User: The target is a DUF4031 domain-containing protein from Actinomycetes, possibly just one domain of it: MAVLIDPPSWPGPGGLLWSHLVSDGCYEELHEFARRLGVPERAFDRDHYDVPETVYGRAVLLGAEPVSSRELVRRLRAAGLRRPKFRSPAGQPPRFPAGRPPRSSGG
The starting binder is a nanobody, numbered sequentially along its chain: EVQLVESGGGLVQPGGSLRLSCAASGRTSSINIMGWFRQAPGQEREFVALIYLSNGATDYSDSAKGRFTISRDNAKNTVYLQMNSLKPEDTGVYFCAANRLLGGHKRYWGQGTQVTVSS

Co-folded model of the target and the binder:
């Protein structure tokens, strides 16, 4: 079980690039890691924290495993912890890639 | 593997300076980030400073900016933390940390060196 982080590549608040921080074990592990980083709980978005580039090196030294965004989503899904948005709040852009092509038919 | 050995801690008066060292040994060519954390009694370990070994870029906590400088001596596989204008709030155990990427991702911690700032 590991806390994972992808490279800072998202433009976001503060004119900074941002990463996603997830766990492939459990949400409790992720929340505890984020608390140790000083990332506020309100930054949690269903299955990840958004972290700015200014925190990236600190996260890695504290124990986050650097992985690609694709690998991050793959491991999150494999752990059964992926919780994609069913509906985004108005005016909030997605901050975490959906990770897969749309599947339009069930039947 | 990688071993980290800190040195340079001690007792110093407010306003004084100390230089901490962290010597890395073993498979050091795979280390990409090194840095320092500190832990005061009854508190959690907190970030102080880091340096990226590939390009020398640095980052500092708000409390360290302007007073502490992290640097690296590539020939000695050693990083340093120059701590100036020390305050009682800087008291704690200072831990060296390193991240190794080759052969998987692994974090290494030193044993820590005590820094006490007291009159």
């Amino acid at each position: 079980m590991a806390v994972l982080i992808d490279p800072p590549s998202w433009p976001g608040p503060g004119g900074l690039l941002w990463s996603h921080l997830v766990s492939d074990g459990c949400y409790e592990e992720l929340h505890e890691f984020a608390r140790r980083l000083g990332v506020p709980e309100r930054a949690f978005d269903r299955d990840h924290y958004d972290v700015p580039e200014t925190v990236y090196g600190r996260a890695v030294l504290l124990g986050a495993e650097p992985v690609s965004s694709r690998e991050l989503v793959r491991r999150l899904r494999a752990a059964g912890l992926r919780r994609p948005k069913f509906r985004s709040p108005a005016g909030q852009p997605p901050r975490f890639p959906a990770g897969r092509p749309p599947r339009s038919s069930g039947g | 593997e990688v071993q980290l050995v800190e040195s340079g801690g001690g007792l110093v008066q407010p306003g004084g300076s100390l230089r901490l060292s962290c010597a890395a040994s073993g498979r050091t060519s795979s280390i990409n980030i090194m840095g320092w954390f500190r832990q005061a009694p009854g508190q959690e370990r907190e970030f102080v400073a880091l340096i990226y070994l590939s390009n020398g870029a640095t980052d500092y906590s708000d409390s360290a900016k302007g007073r502490f400088t992290i640097s690296r001596d590539n020939a000695k596989n050693t990083v340093y933390l120059q701590m100036n204008s020390l305050k009682p709030e800087d008291t704690g155990v200072y831990f060296c940390a390193a991240n190794r990427l080759l052969g998987g991702h692994k974090r290494y911690w030193g044993q820590g060196t005590q820094v006490t700032v007291s009159s």
How does it sit?

Advisor: All structures and binding outcomes here are computed, not measured. The nanobody's I33, F37, F47 and L50 cover a target helix at G57, R58, V60, L61 and L62, while CDR3 reaches the following loop, G63 to P66. Binder E44 and D59 form salt bridges with target R35 and R58, respectively.

User: What does Y52->L do in the binder's CDR2?

Advisor: Y52 grazes target Y56 and G57. The variant comes out behind in the prediction, with no reliable pose to explain why.

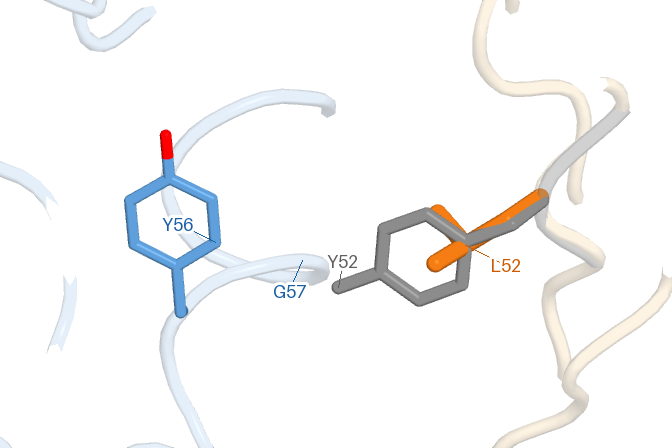
Y52->L overlaid on the earlier pose, with the old side chain gray, the new one orange, and target Y56 and G57 blue. Only one of the repeated predictions is pictured each time, with dashes for its possible hydrogen bonds; the text counts only contacts that most of the models share.

User: And L50->I?

Advisor: L50, also in CDR2, rests against target G57, R58 and L61. The predicted loss is large. The pose is uncertain, but isoleucine branches closer to the backbone and may fit this helix poorly.

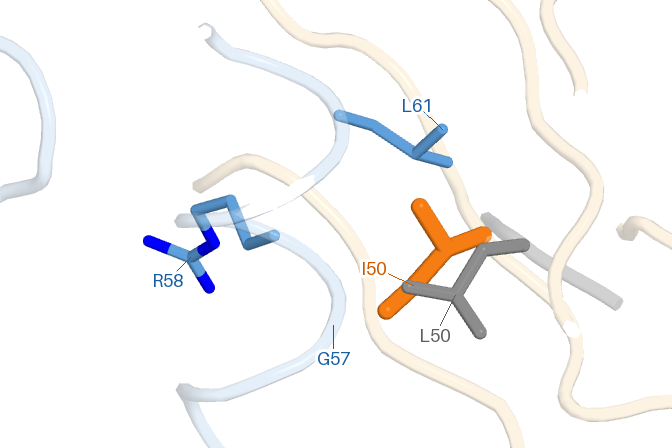
L50->I beside target G57, R58 and L61.

User: What about Y52->D?

Advisor: This replaces the ring that skims target Y56 and G57, and gives a predicted loss. No dependable pose emerges; perhaps aspartate, like leucine, lacks the reach.

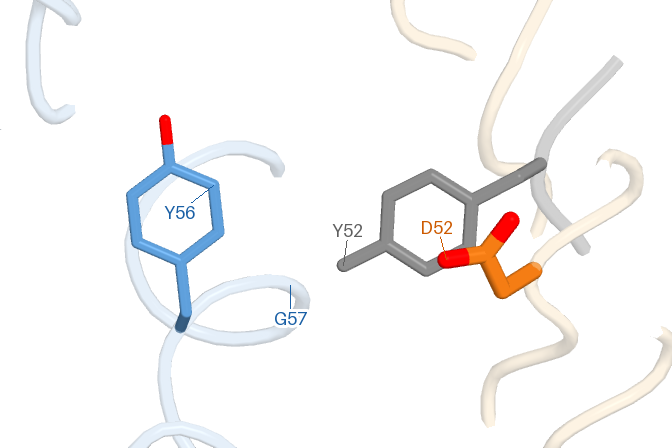
Y52->D beside target Y56 and G57.

User: And N99->D in CDR3?

Advisor: N99 lies against target V60. The variant falls far behind in the prediction. Its placement is unresolved, but burying a charge beside a hydrophobic residue is probably costly.

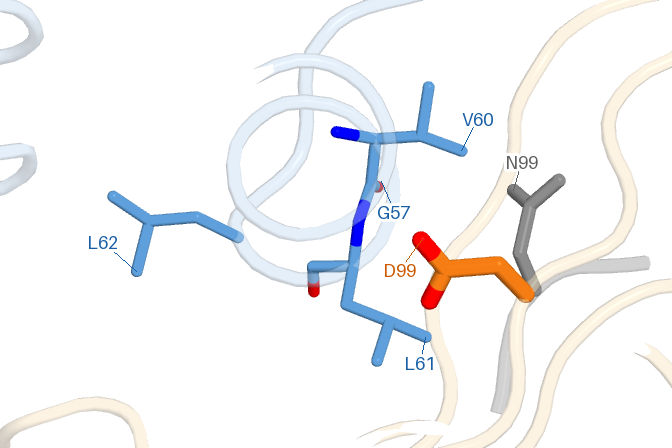
N99->D overlaid on the earlier pose, near target V60 and L61.

User: How about L101->I + H105->Y?

Advisor: Both CDR3 residues touch target P66, and H105 also meets E65. The pair brings a large predicted gain and becomes the running best. I101 keeps the P66 contact, while Y105 lies along target G63 to P66 and hydrogen-bonds to the V60 backbone. Target L61 gains binder A97 as a contact and loses R107. Tyrosine's broader coverage may help, but neither change is tested alone.

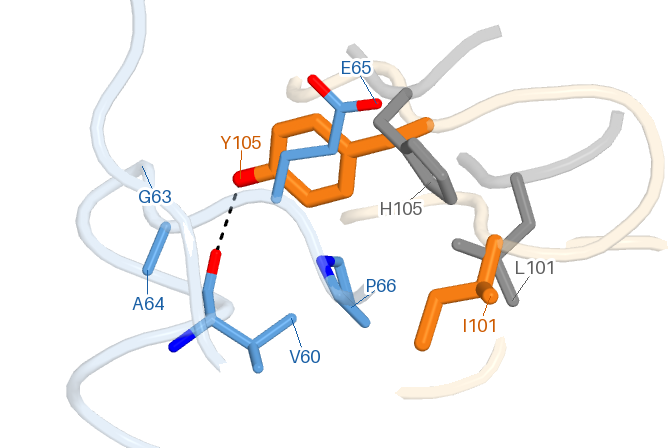
L101->I + H105->Y beside target V60 and G63 to P66.

User: What does I101->W do?

Advisor: I101 sits on target P66. A large predicted loss follows. Tryptophan touches target Y56 as well as P66, but binder Y105 loses target A64 and E65, suggesting that the bulky ring displaces its neighbor.

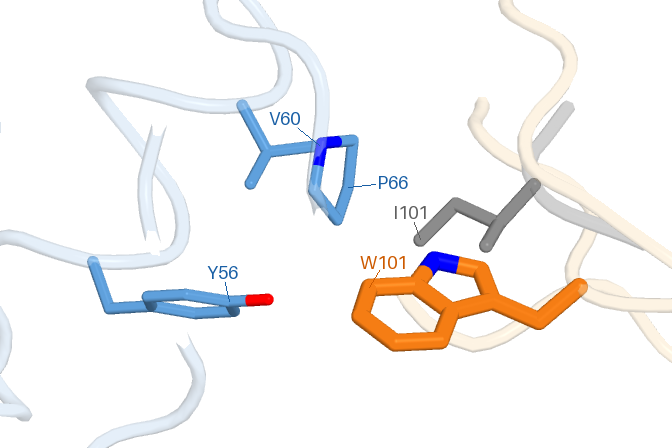
I101->W beside target Y56, V60 and P66.

User: And Y105->I?

Advisor: Y105 covers the target loop and bonds to the V60 backbone. Isoleucine comes out far behind in the prediction. There is no trustworthy pose, though losing both the flat ring and its hydroxyl is a plausible cause.

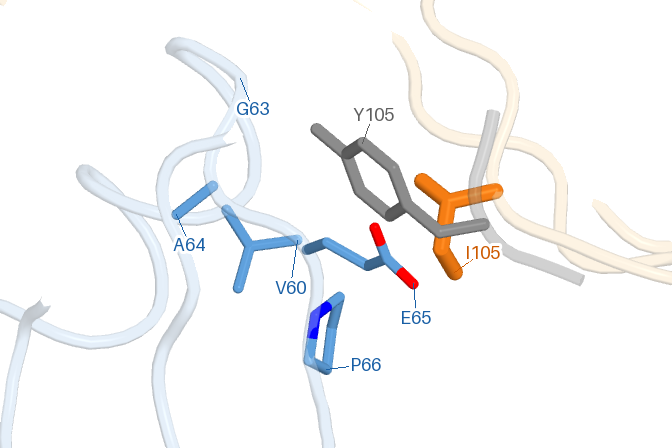
Y105->I beside target V60 and G63 to P66.

User: What about N99->A?

Advisor: This removes the polar amide next to target V60. It yields a predicted gain and joins the running best. A99 only brushes target V60 and L61, but binder I101 now reaches V60, and Y105 and R107 add hydrogen bonds to the target backbone at A64 and L61, respectively. A small nonpolar residue may let CDR3 settle against this hydrophobic patch.

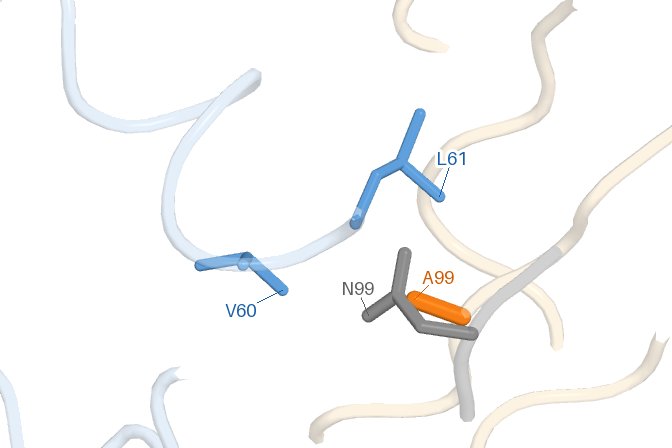
N99->A beside target V60 and L61.

User: And Y105->W?

Advisor: Y105 now bonds to the backbone of target V60 and A64 while covering the loop. The change is a predicted loss. Tryptophan still touches G63, E65 and P66 but makes neither bond, so a ring alone seems insufficient.

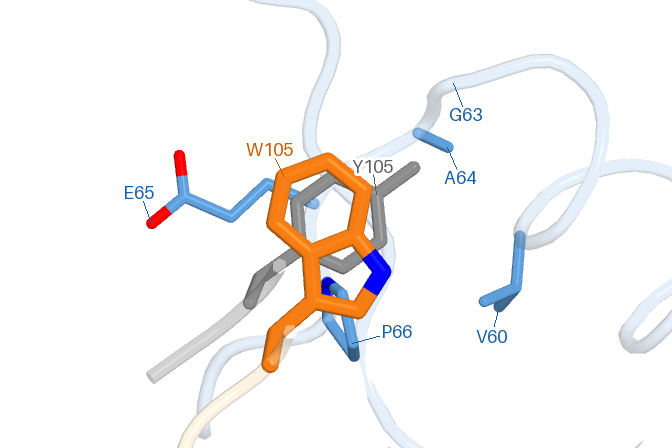
Y105->W beside target V60 and G63 to P66.

User: What does S54->R do in CDR2?

Advisor: S54 has no consistent contact with the target. The prediction is essentially unchanged. Arginine finds no lasting partner either, and serine stays.

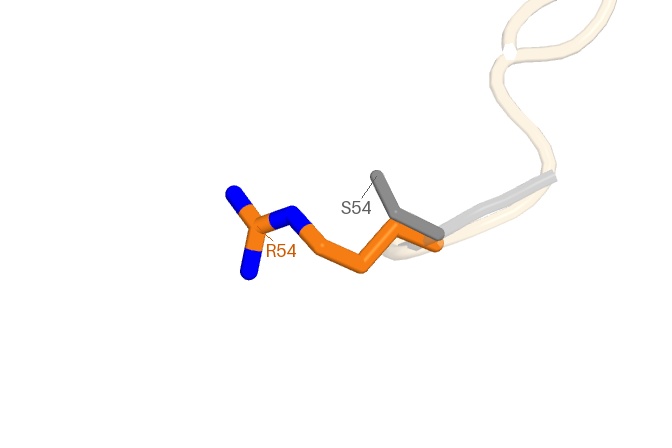
S54->R, with no target residue near enough to draw.

User: How about Y52->R?

Advisor: In the running best, Y52 hydrogen-bonds to the backbone of target G57. The variant comes out about level in the prediction and is not kept. Arginine skims target E53, Y56 and G57. Binder I33 and A97 gain contacts on the helix, which may offset Y105 losing its bond to target A64.

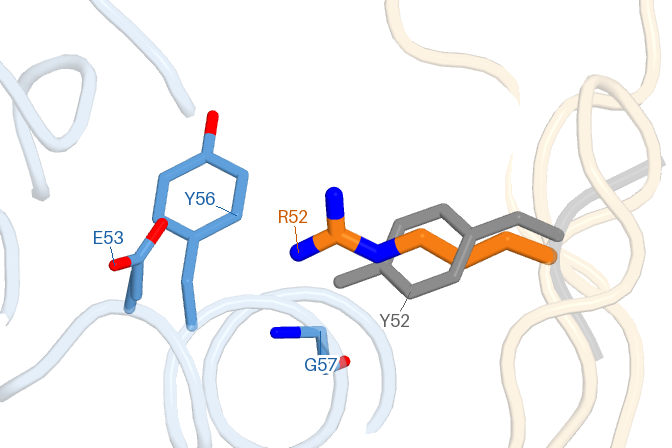
Y52->R beside target E53, Y56 and G57.

User: And Y105->R?

Advisor: Y105 spans target V60 and G63 to P66. Replacing it brings a large predicted loss. Arginine forms a salt bridge with target E65 but gives up the other contacts, and binder I101 loses target V60 and P66. Charge pairing apparently cannot replace tyrosine's fit.

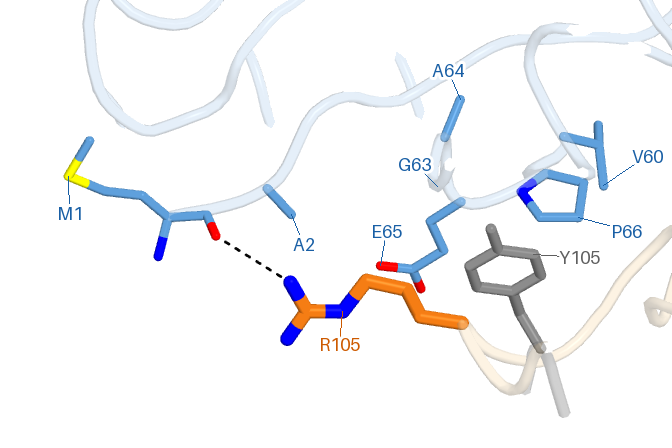
Y105->R with target residues including V60, E65 and P66.

User: What about A99->V?

Advisor: A99 lightly touches target V60 and L61. The prediction is roughly a tie, so alanine stays. Valine rests more fully on both, but Y105 loses its bond to target A64 and R107 its packing on target L61 and L62, possibly cancelling the benefit.

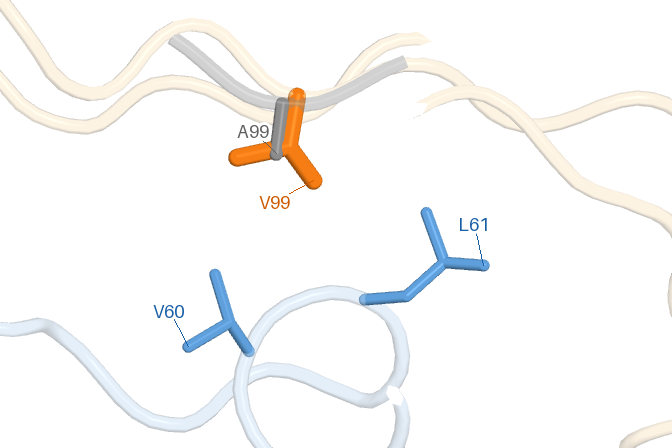
A99->V beside target V60 and L61.

User: And I101->V?

Advisor: I101 contacts target V60 and P66. Predicted binding hardly moves, and isoleucine stays. Valine keeps only P66, suggesting that the V60 contact is dispensable here.

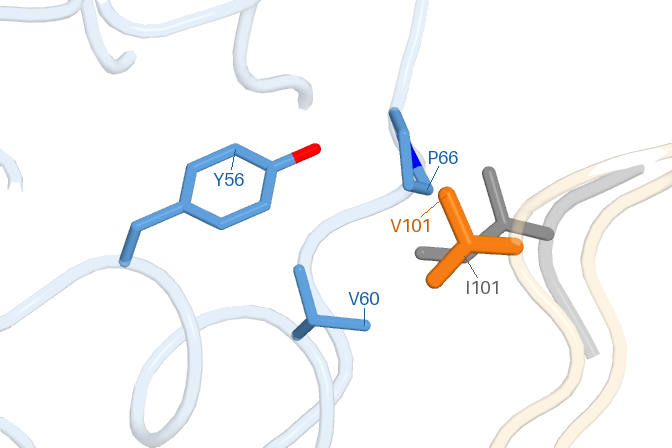
I101->V beside target Y56, V60 and P66.

User: What does Y52->R + R107->K do?

Advisor: Y52 bonds to the target's G57 backbone. R107, in CDR3, lies on target L61 to G63 and bonds to the L61 and L62 backbone. The pair comes out behind in the prediction. R52 just grazes target Y56, K107 keeps L62 and G63 but loses L61, and Y105 loses its A64 bond. Since Y52->R alone is neutral, the likelier cause is lysine, which lacks arginine's broad hydrogen-bonding tip.

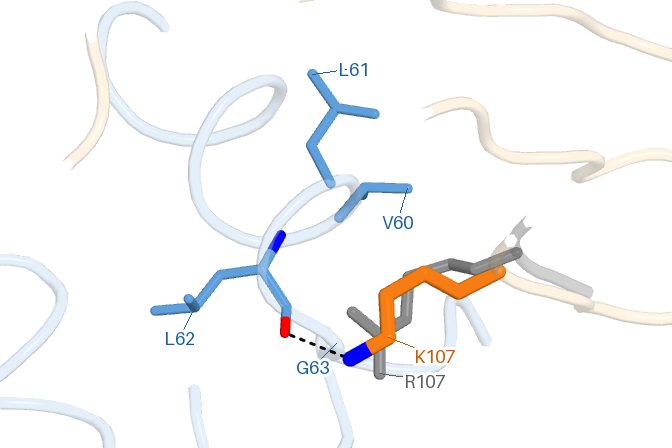
R107->K beside target V60 to G63.

User: And D59->V in CDR2?

Advisor: D59 leans on target R58 and forms a salt bridge with it. The variant comes out ahead in the prediction and becomes the running best. Valine only brushes target T54, and binder Y60 loses its backbone bond to R58, while Y105 gains one to the target's G63 backbone. These contacts do not clearly explain the gain; perhaps the salt bridge repays little of the cost of shedding water.

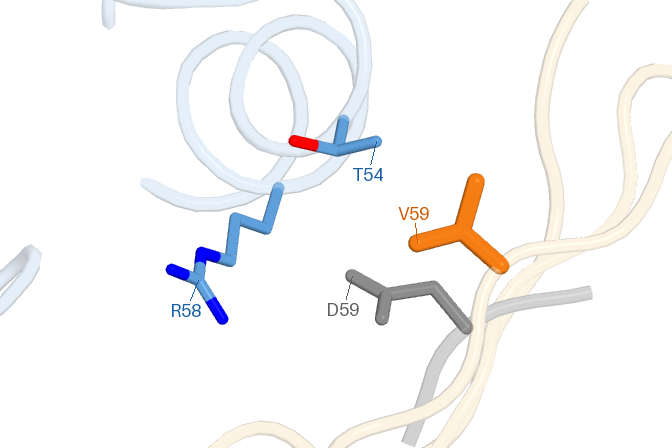
D59->V beside target T54 and R58.

User: How about I101->M?

Advisor: I101 still rests on target V60 and P66. Methionine draws about level in the prediction and is not kept. It holds both contacts and adds target Y56, probably fitting through a flexibility that tryptophan lacks.

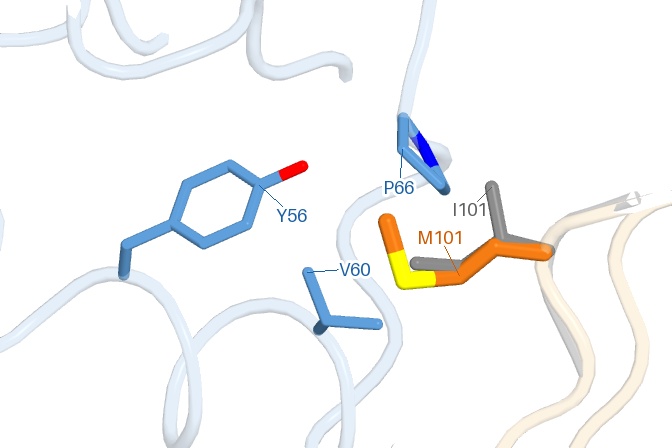
I101->M beside target Y56, V60 and P66.

User: Which design is best overall?

Advisor: The one carrying D59->V + N99->A + L101->I + H105->Y, which comes out far ahead of the start in the prediction and has a confidently modelled interface: EVQLVESGGGLVQPGGSLRLSCAASGRTSSINIMGWFRQAPGQEREFVALIYLSNGATVYSDSAKGRFTISRDNAKNTVYLQMNSLKPEDTGVYFCAAARILGGYKRYWGQGTQVTVSS

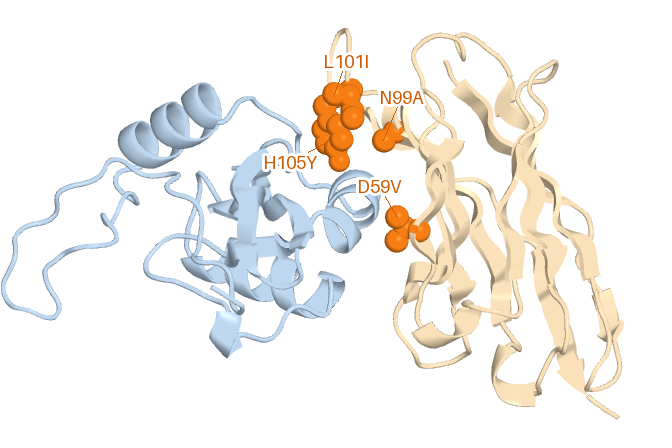
The final complex, with the target pale blue, the binder pale orange and the changed side chains as orange spheres.

User: What does this target want from a binder?

Advisor: The predictions favor hydrophobic cover for its G57 to L62 helix, supplied by binder I33, F37, F47 and L50, together with hydrogen bonds to its exposed backbone. Tyrosine at binder position 105 supplies such bonds while covering the adjoining loop, and leads every replacement tried. R107 and Y52 add further backbone bonds, although arginine is tolerated at 52.

They also favor a small nonpolar side chain at 99, a medium nonpolar one at 101, and valine over aspartate at 59. They disfavor isoleucine at 50, leucine or aspartate at 52, aspartate at 99, tryptophan at 101 and probably lysine at 107. At both 59 and 105, an uncharged residue is predicted to do better than one that forms a salt bridge.